Researcher: The binder covers a largely hydrophobic surface of helices and loops on an ester cyclase from Nocardia colli.

The target sequence: MKIMSSAHGDAESASREERNKQIVVDAYERMNNRDLTVFDEHPGLLALAEYMPIAWEAIPDFSSTIEQIIAENDLVAIQCIVHGTHSGSGFLGQPTGESLRFPGAWIDRVEDGKIVQHSGATHWITVLYQIGVLPISEEHNPAL

The starting design, a 64-residue minibinder: SNEAIKKIFIQMVKEIVSEYAKDPKEAELILNKLLKLAKKQYSDSPEGEKMIKELEKAFKELMS

Folding the sequences together gives this model.
Amino acid sequence: MKIMSSAHGDAESASREERNKQIVVDAYERMNNRDLTVFDEHPGLLALAEYMPIAWEAIPDFSSTIEQIIAENDLVAIQCIVHGTHSGSGFLGQPTGESLRFPGAWIDRVEDGKIVQHSGATHWITVLYQIGVLPISEEHNPAL
Amino acid sequence: SNEAIKKIFIQMVKEIVSEYAKDPKEAELILNKLLKLAKKQYSDSPEGEKMIKELEKAFKELMS
């Protein structure tokens, strides 16, 4: 059995993957807490600095919970559920007061303790059903 | 920013086109409703009106 260096490499990779998962978990918790410095510390999240305030305006209590998280090498994949209330005016229109629960998924690349790439999506069509934009309403009815 | 708002709407349009691929008449009605919502919220400035026109163009391209 002369593959101790291979087994050692696997243990180091698993340890790095666990640290990378924790970095991602911590970053997402900071976004939930409106710690905007997270966007400066993680270059891969810079685009979210433009998007998250738009979401927060419509959904002031926007909060994501990681449901599943996996890591391989420098990649961390997340499946999460977003919770909130449509209590703000904004891109979803006038507030409806509806409770929101919708999924999101994305992949982050972590290098040297920082998220350097971020890609993915949330399922906004679910929100459209929850606030009554979908299905098509009677407001399209020409008899009215 | 209006660019970020536009990207969120484009994401929703792509989701609708994908979900209703076999029902393009329903997809068109839904997209028209989204455009009406966007106009109500954002057409009060020149920048918002520009965004709305860009959304209309993207709508047509994604439906074609």

How do they meet?

Modeller: The binder's first helix lays I8 and M12 against target F91 and W124, while its second follows the target loops around L92 and V133. All structures and binding effects here come from computation, not experiment.

Researcher: What's the verdict on K33R in the binder?

Modeller: Favourable: predicted binding improves greatly. Arginine keeps lysine's packing and backbone hydrogen bond with target V133 and also reaches L134 and I136, probably because its broader tip covers more of the loop. This becomes the parent, the design that further mutations are made on and judged against.

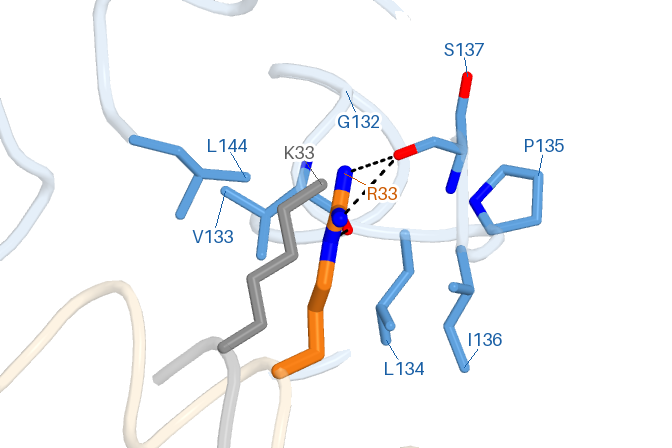
K33R beside target V133, L134 and I136, with the old side chain gray, the new one orange and the target blue. Only one of the repeated predictions is pictured each time, with dashes for its possible hydrogen bonds; the discussion ignores those that don't recur across predictions.

Researcher: Is binding enhanced by A4S+I8K+L34N?

Modeller: No, it is predicted to be greatly diminished, and the mutant cannot be placed reliably. Parent I8 sits among target I54, F91 and W124, so burying a charge is a plausible cause, though not an isolated one.

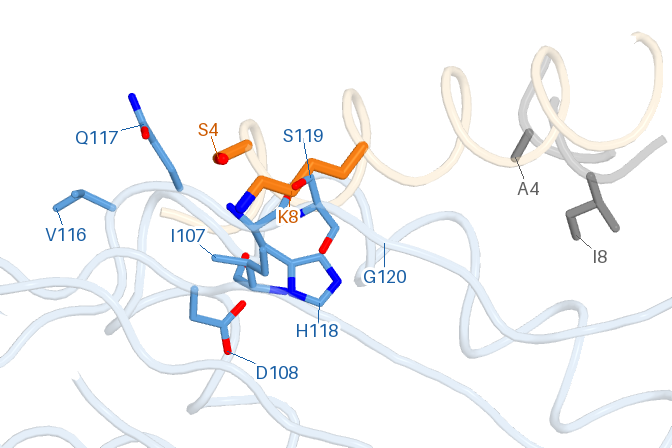
I8K and A4S laid onto the earlier design's pose, with target Q117, H118 and S119.

Researcher: E15P+Y20N+R33M: tighter, looser or the same?

Modeller: Looser, as modelled. The binder adopts another pose, with M33 near target I70 and V76 and N20 bonding to target R109 and S119. Proline loses E15's hydrogen bonds to the target backbone and may distort the first helix.

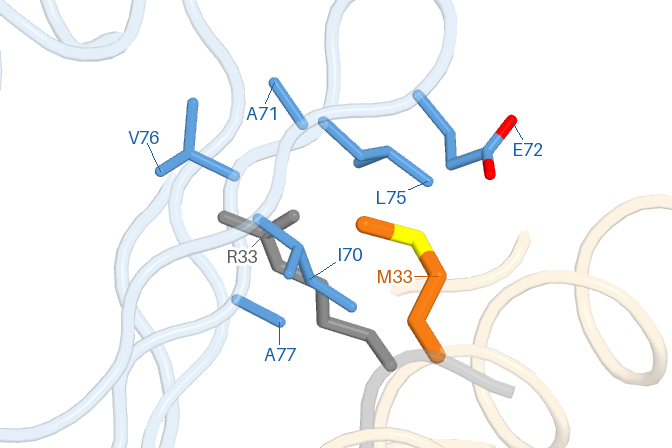
R33M near target I70, L75 and V76, with the old binder laid onto the new pose.

Researcher: Does E15S+L37I+K40R damage binding?

Modeller: It does; predicted binding suffers. Serine touches target I125 but seems too short for glutamate's bonds to the W124 and I125 backbone. Binder residue 37 trades target L92 and A143 for V133, and residue 40 lets go of target L144.

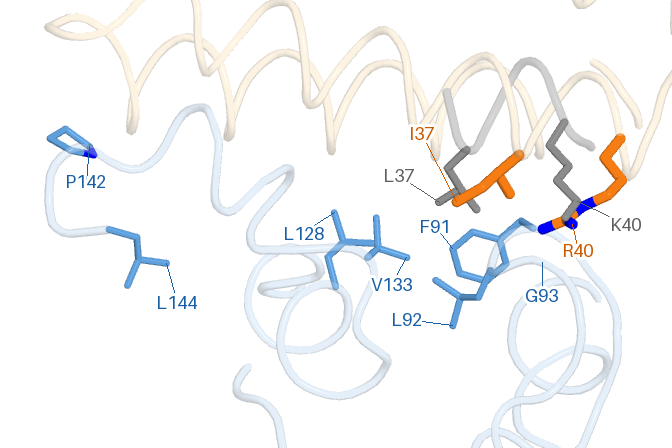
L37I and K40R with target L92, V133 and L144.

Researcher: Briefly, how does E19I+L37P+Q41L change binding?

Modeller: It severely erodes predicted binding, leaving no dependable pose. Proline may break the second helix, and the other mutations remove side chains that hydrogen-bond to target H123 and the G90 backbone.

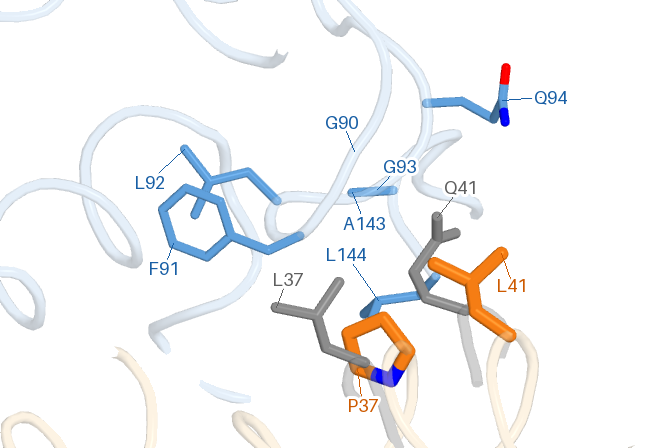
L37P and Q41L laid onto the earlier design's pose, near target G90, L92 and G93.

Researcher: Does A4T favour binding or disfavour it?

Modeller: It strongly disfavours it in the prediction. Early in the first helix, threonine keeps alanine's packing on target E50 and Y51, adds I54 and hydrogen-bonds to E50. Binder K7 loses target Y51, but the contacts hardly explain so large a drop.

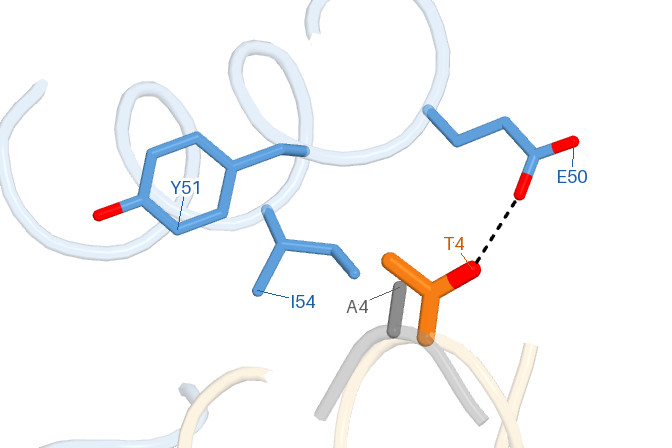
A4T beside target E50, Y51 and I54.

Researcher: What's the verdict on K7W+E15L+E19Y?

Modeller: Unfavourable, with much weaker predicted binding and no trustworthy placement. Leucine cannot make E15's hydrogen bonds to the target backbone, and the new aromatics might crowd target Y51 and H123.

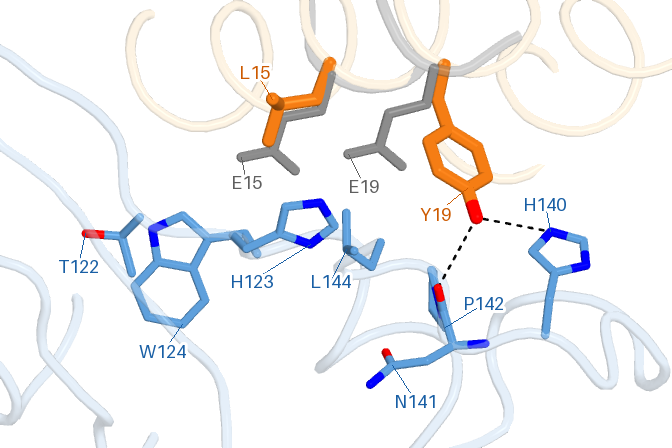
E15L and E19Y with target H123, W124 and H140.

Researcher: Is binding enhanced by I30A+L34W+Y42F?

Modeller: No, computed binding is sharply diminished. Without its hydroxyl, binder residue 42 loses its bond to the target F91 backbone, along with its packing. The new tryptophan bonds there instead, while alanine shifts from target L134 to I136. Which change costs most is unclear.

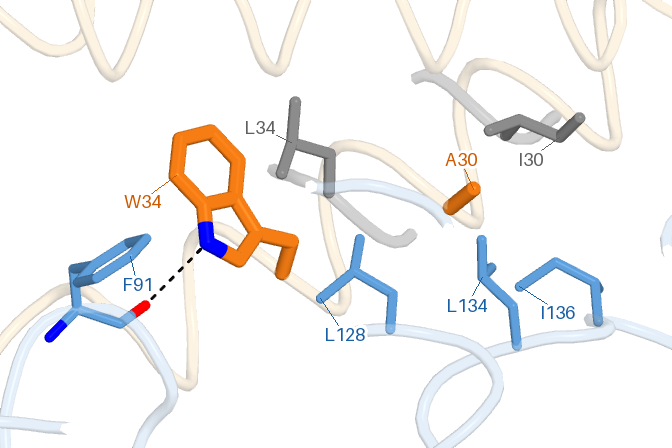
I30A and L34W with target F91, L128, L134 and I136.

Researcher: Tighter, looser or the same with K7A+L37V+K40M?

Modeller: Much looser, by prediction. Alanine still touches target Y51, but valine loses target A143, and methionine cannot replace lysine's hydrogen bond to the target L144 backbone. The second helix appears to release the target's tail.

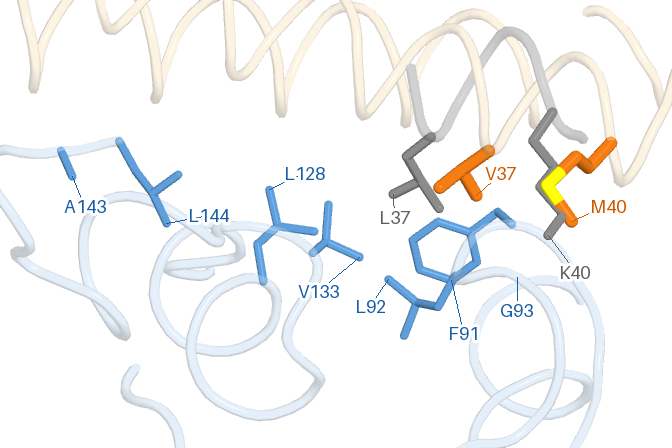
L37V and K40M near target L92, A143 and L144.

Researcher: Assess whether I5L+M12V+L37V damages binding.

Modeller: It does; modelled binding suffers badly. Binder residue 5 stays on target I54, but the shorter V12 loses target F91 and V37 loses target A143. Both valines may leave hydrophobic surface uncovered.

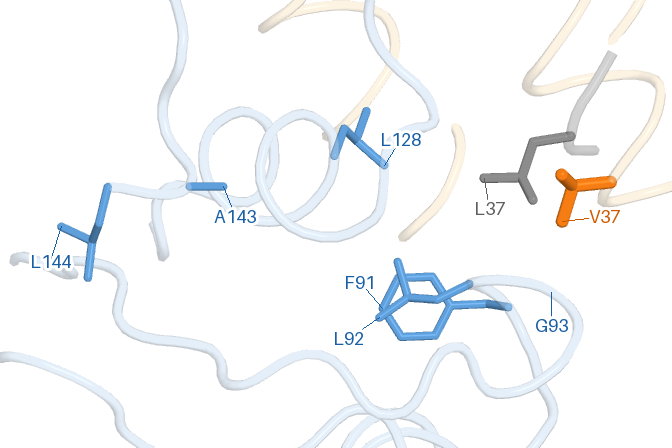
L37V with target F91, L92 and A143.

Researcher: How does L37V alone change binding?

Modeller: It erodes predicted binding heavily. Leucine rests on target L92 and A143, whereas valine only grazes the F91 to G93 loop, and binder E15 and I16 lose their packing on target I125. Valine probably lacks the reach, and could by itself account for the previous two drops.

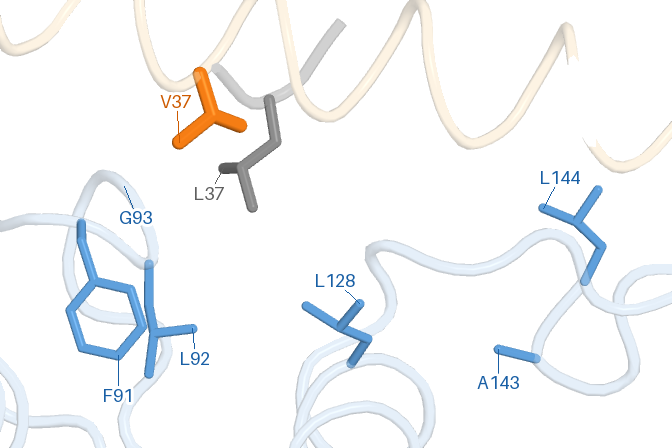
L37V beside target F91, L92 and G93.

Researcher: Does I5V+E19V+K40Y favour binding or disfavour it?

Modeller: It is expected to disfavour it strongly. Binder V5 keeps target I54, but V19 exchanges a hydrogen bond with target H123 for packing on I125, and Y40 leaves target L144 for Q94. The new packing apparently fails to repay the lost bonds.

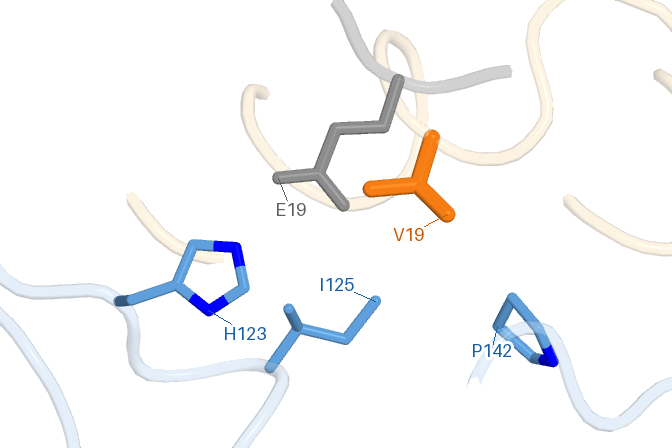
E19V with target H123, I125 and P142.

Researcher: And the verdict on A4R?

Modeller: Unfavourable, with far weaker computed binding. Arginine lies against target E50 and I54, giving up alanine's contact with Y51. Binder K7 even gains a salt bridge to target E50, so the contacts offer no clear explanation.

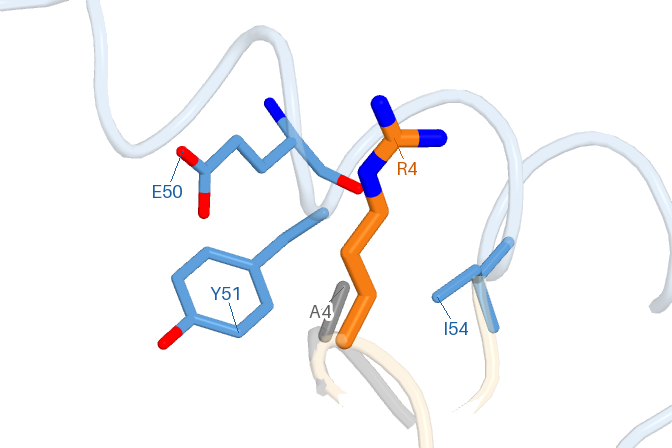
A4R beside target E50, Y51 and I54.

Researcher: Is binding enhanced by R33K+Q41I+I52V?

Modeller: No, it is greatly diminished in the model. Lysine only brushes the target V133 loop that arginine covers, consistent with the earlier gain from K33R. Binder I41 adds packing but loses the bond to the target G90 backbone. Position 52, in the third helix, has no lasting target contact either way.

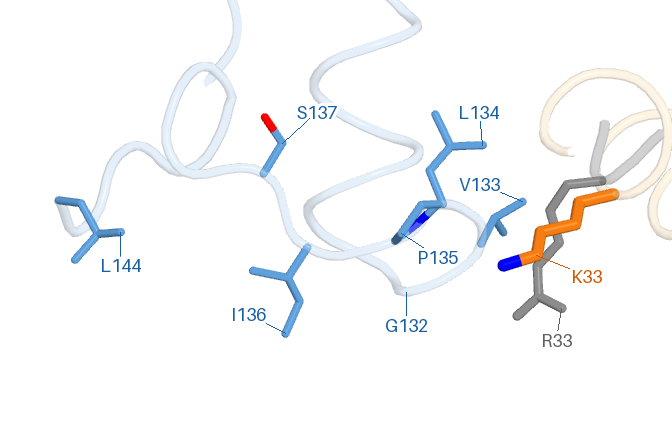
R33K with target V133, L134, P135 and I136.

Researcher: I8V+E19R+L29E: tighter, looser or the same?

Modeller: Looser, as predicted. Binder V8 keeps target F91 and gains Y51 but loses I54 and W124. Arginine drops the bond to target H123, and the new glutamate finds no partner. Binder E15 also loses its bonds to the target backbone, so the disturbance seems to spread along the helix.

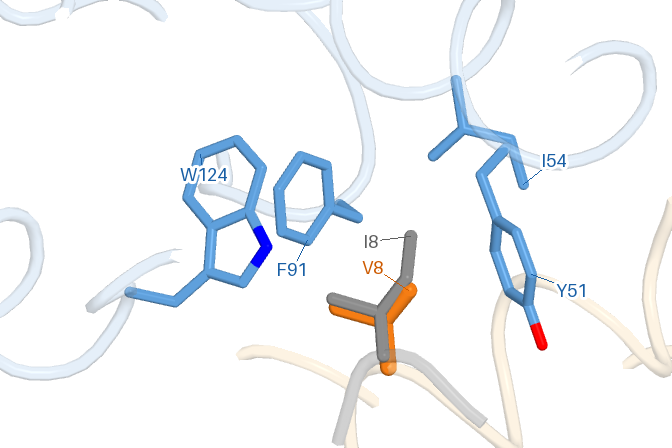
I8V among target Y51, I54, F91 and W124.

Researcher: Does A4T+E15Q+L37F damage binding?

Modeller: It doesn't; predicted binding improves, and this becomes the parent. Glutamine, which can donate as well as accept hydrogen bonds, keeps the target W124 and I125 backbone and adds T122. Phenylalanine spans two target loops, touching L92, G93 and V133. Threonine again bonds to target E50. Since A4T alone hurts, the other mutations probably supply the gain, but neither is isolated.

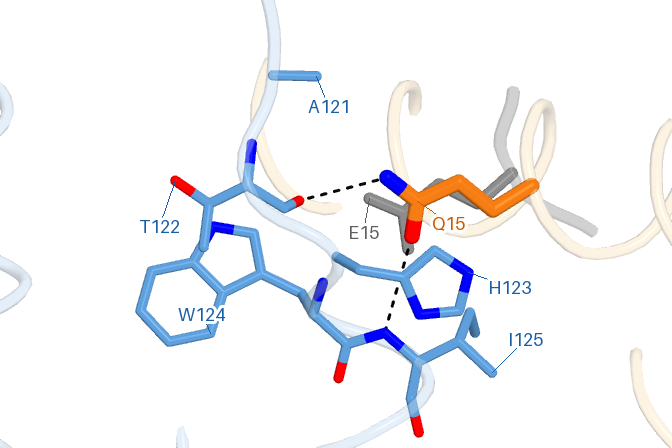
E15Q beside target T122, H123, W124 and I125.

Researcher: What does L35V do to binding?

Modeller: It erodes predicted binding drastically, and no reliable pose emerges. Binder L35 has no stable target contact, so the interface doesn't explain this. Valine, smaller and less suited to helices, may unsettle the binder's own fold.

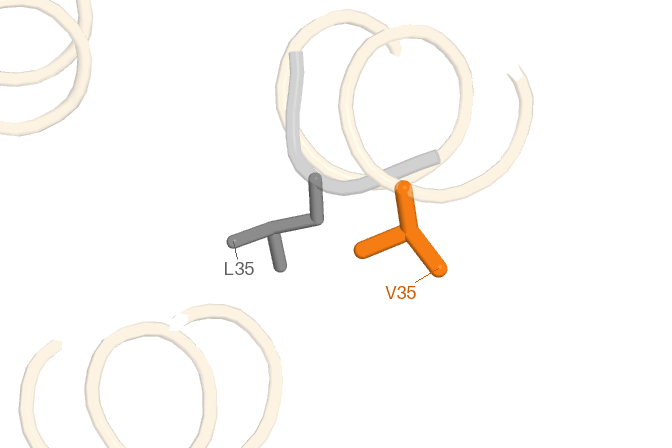
L35V, with no target residue close enough to be drawn.

Researcher: Does F9Y+I30N+A38V favour binding or disfavour it?

Modeller: It favours it in the prediction, making this the new parent. Where phenylalanine skims target F91, tyrosine packs against it and bonds to its backbone. Binder N30 keeps target L134, V38 stays off the interface, and E19 moves its bond from target H123 to H140. The hydroxyl is a plausible contributor, but the gain belongs to the set.

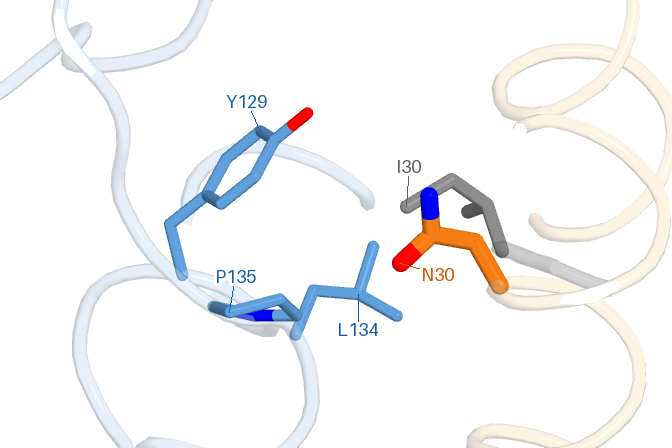
I30N near target Y129, L134 and P135.

Researcher: What's the verdict on M12A+R33M+F37L?

Modeller: Unfavourable, with weaker predicted binding. Alanine gives up methionine's hold on target F91 and W124 and scarcely reaches L128. Binder M33 loses target L134, and L37 loses target G93. All three side chains shrink, and new contacts elsewhere apparently don't compensate.

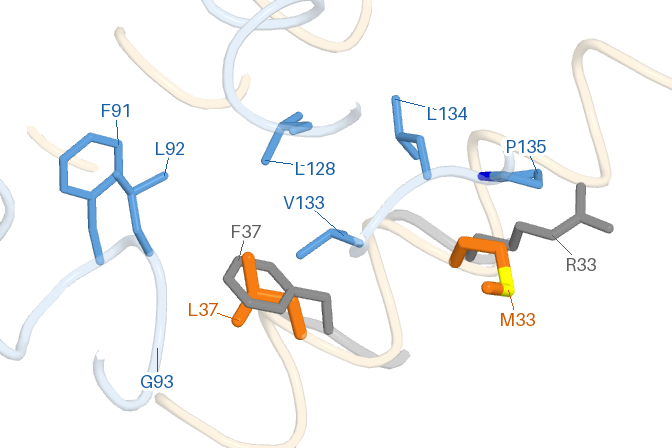
F37L and R33M with target L92, G93, V133, L134 and P135.

Researcher: Which design is best overall?

Modeller: The one carrying A4T+F9Y+E15Q+I30N+K33R+L37F+A38V. It is predicted to bind far better than the starting design, with a confidently modelled interface.

Its sequence: SNETIKKIYIQMVKQIVSEYAKDPKEAELNLNRLLKFVKKQYSDSPEGEKMIKELEKAFKELMS

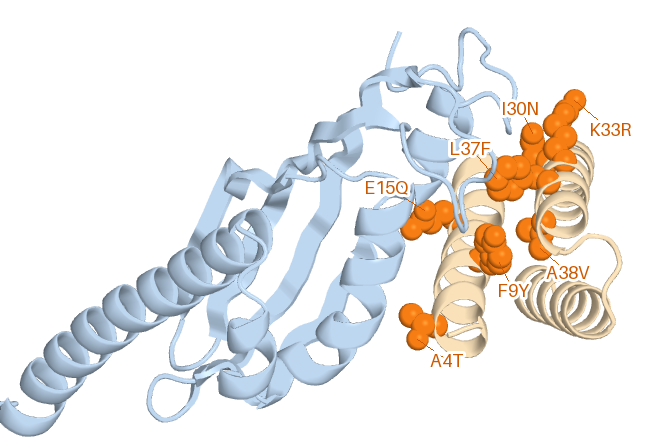
The final complex, with the target pale blue, the binder pale orange and side chains that differ from the start as orange spheres.

Researcher: What does this target want from a binder?

Modeller: The predictions favour a hydrophobic centre with hydrogen bonds around it, many to the target's backbone. On the binder's first helix, nonpolar I8 and M12 cover target F91 and W124, Y9 bonds to the target F91 backbone, and a long polar side chain, Q15, reaches the backbone of target T122, W124 and I125. At the edges, binder T4, E19 and Y20 bond to target E50, H140 and Y129 respectively.

On the second helix they favour reach: arginine at 33 along the target L134 loop, the only gain traced to a single mutation, and leucine or phenylalanine at 37 against target L92.

They disfavour valine at binder positions 35 and 37, and threonine or arginine as a lone change at 4. Combined mutations also argue, less directly, against prolines in the helices, a charge at 8, smaller side chains at 12, and short or nonpolar ones at 15.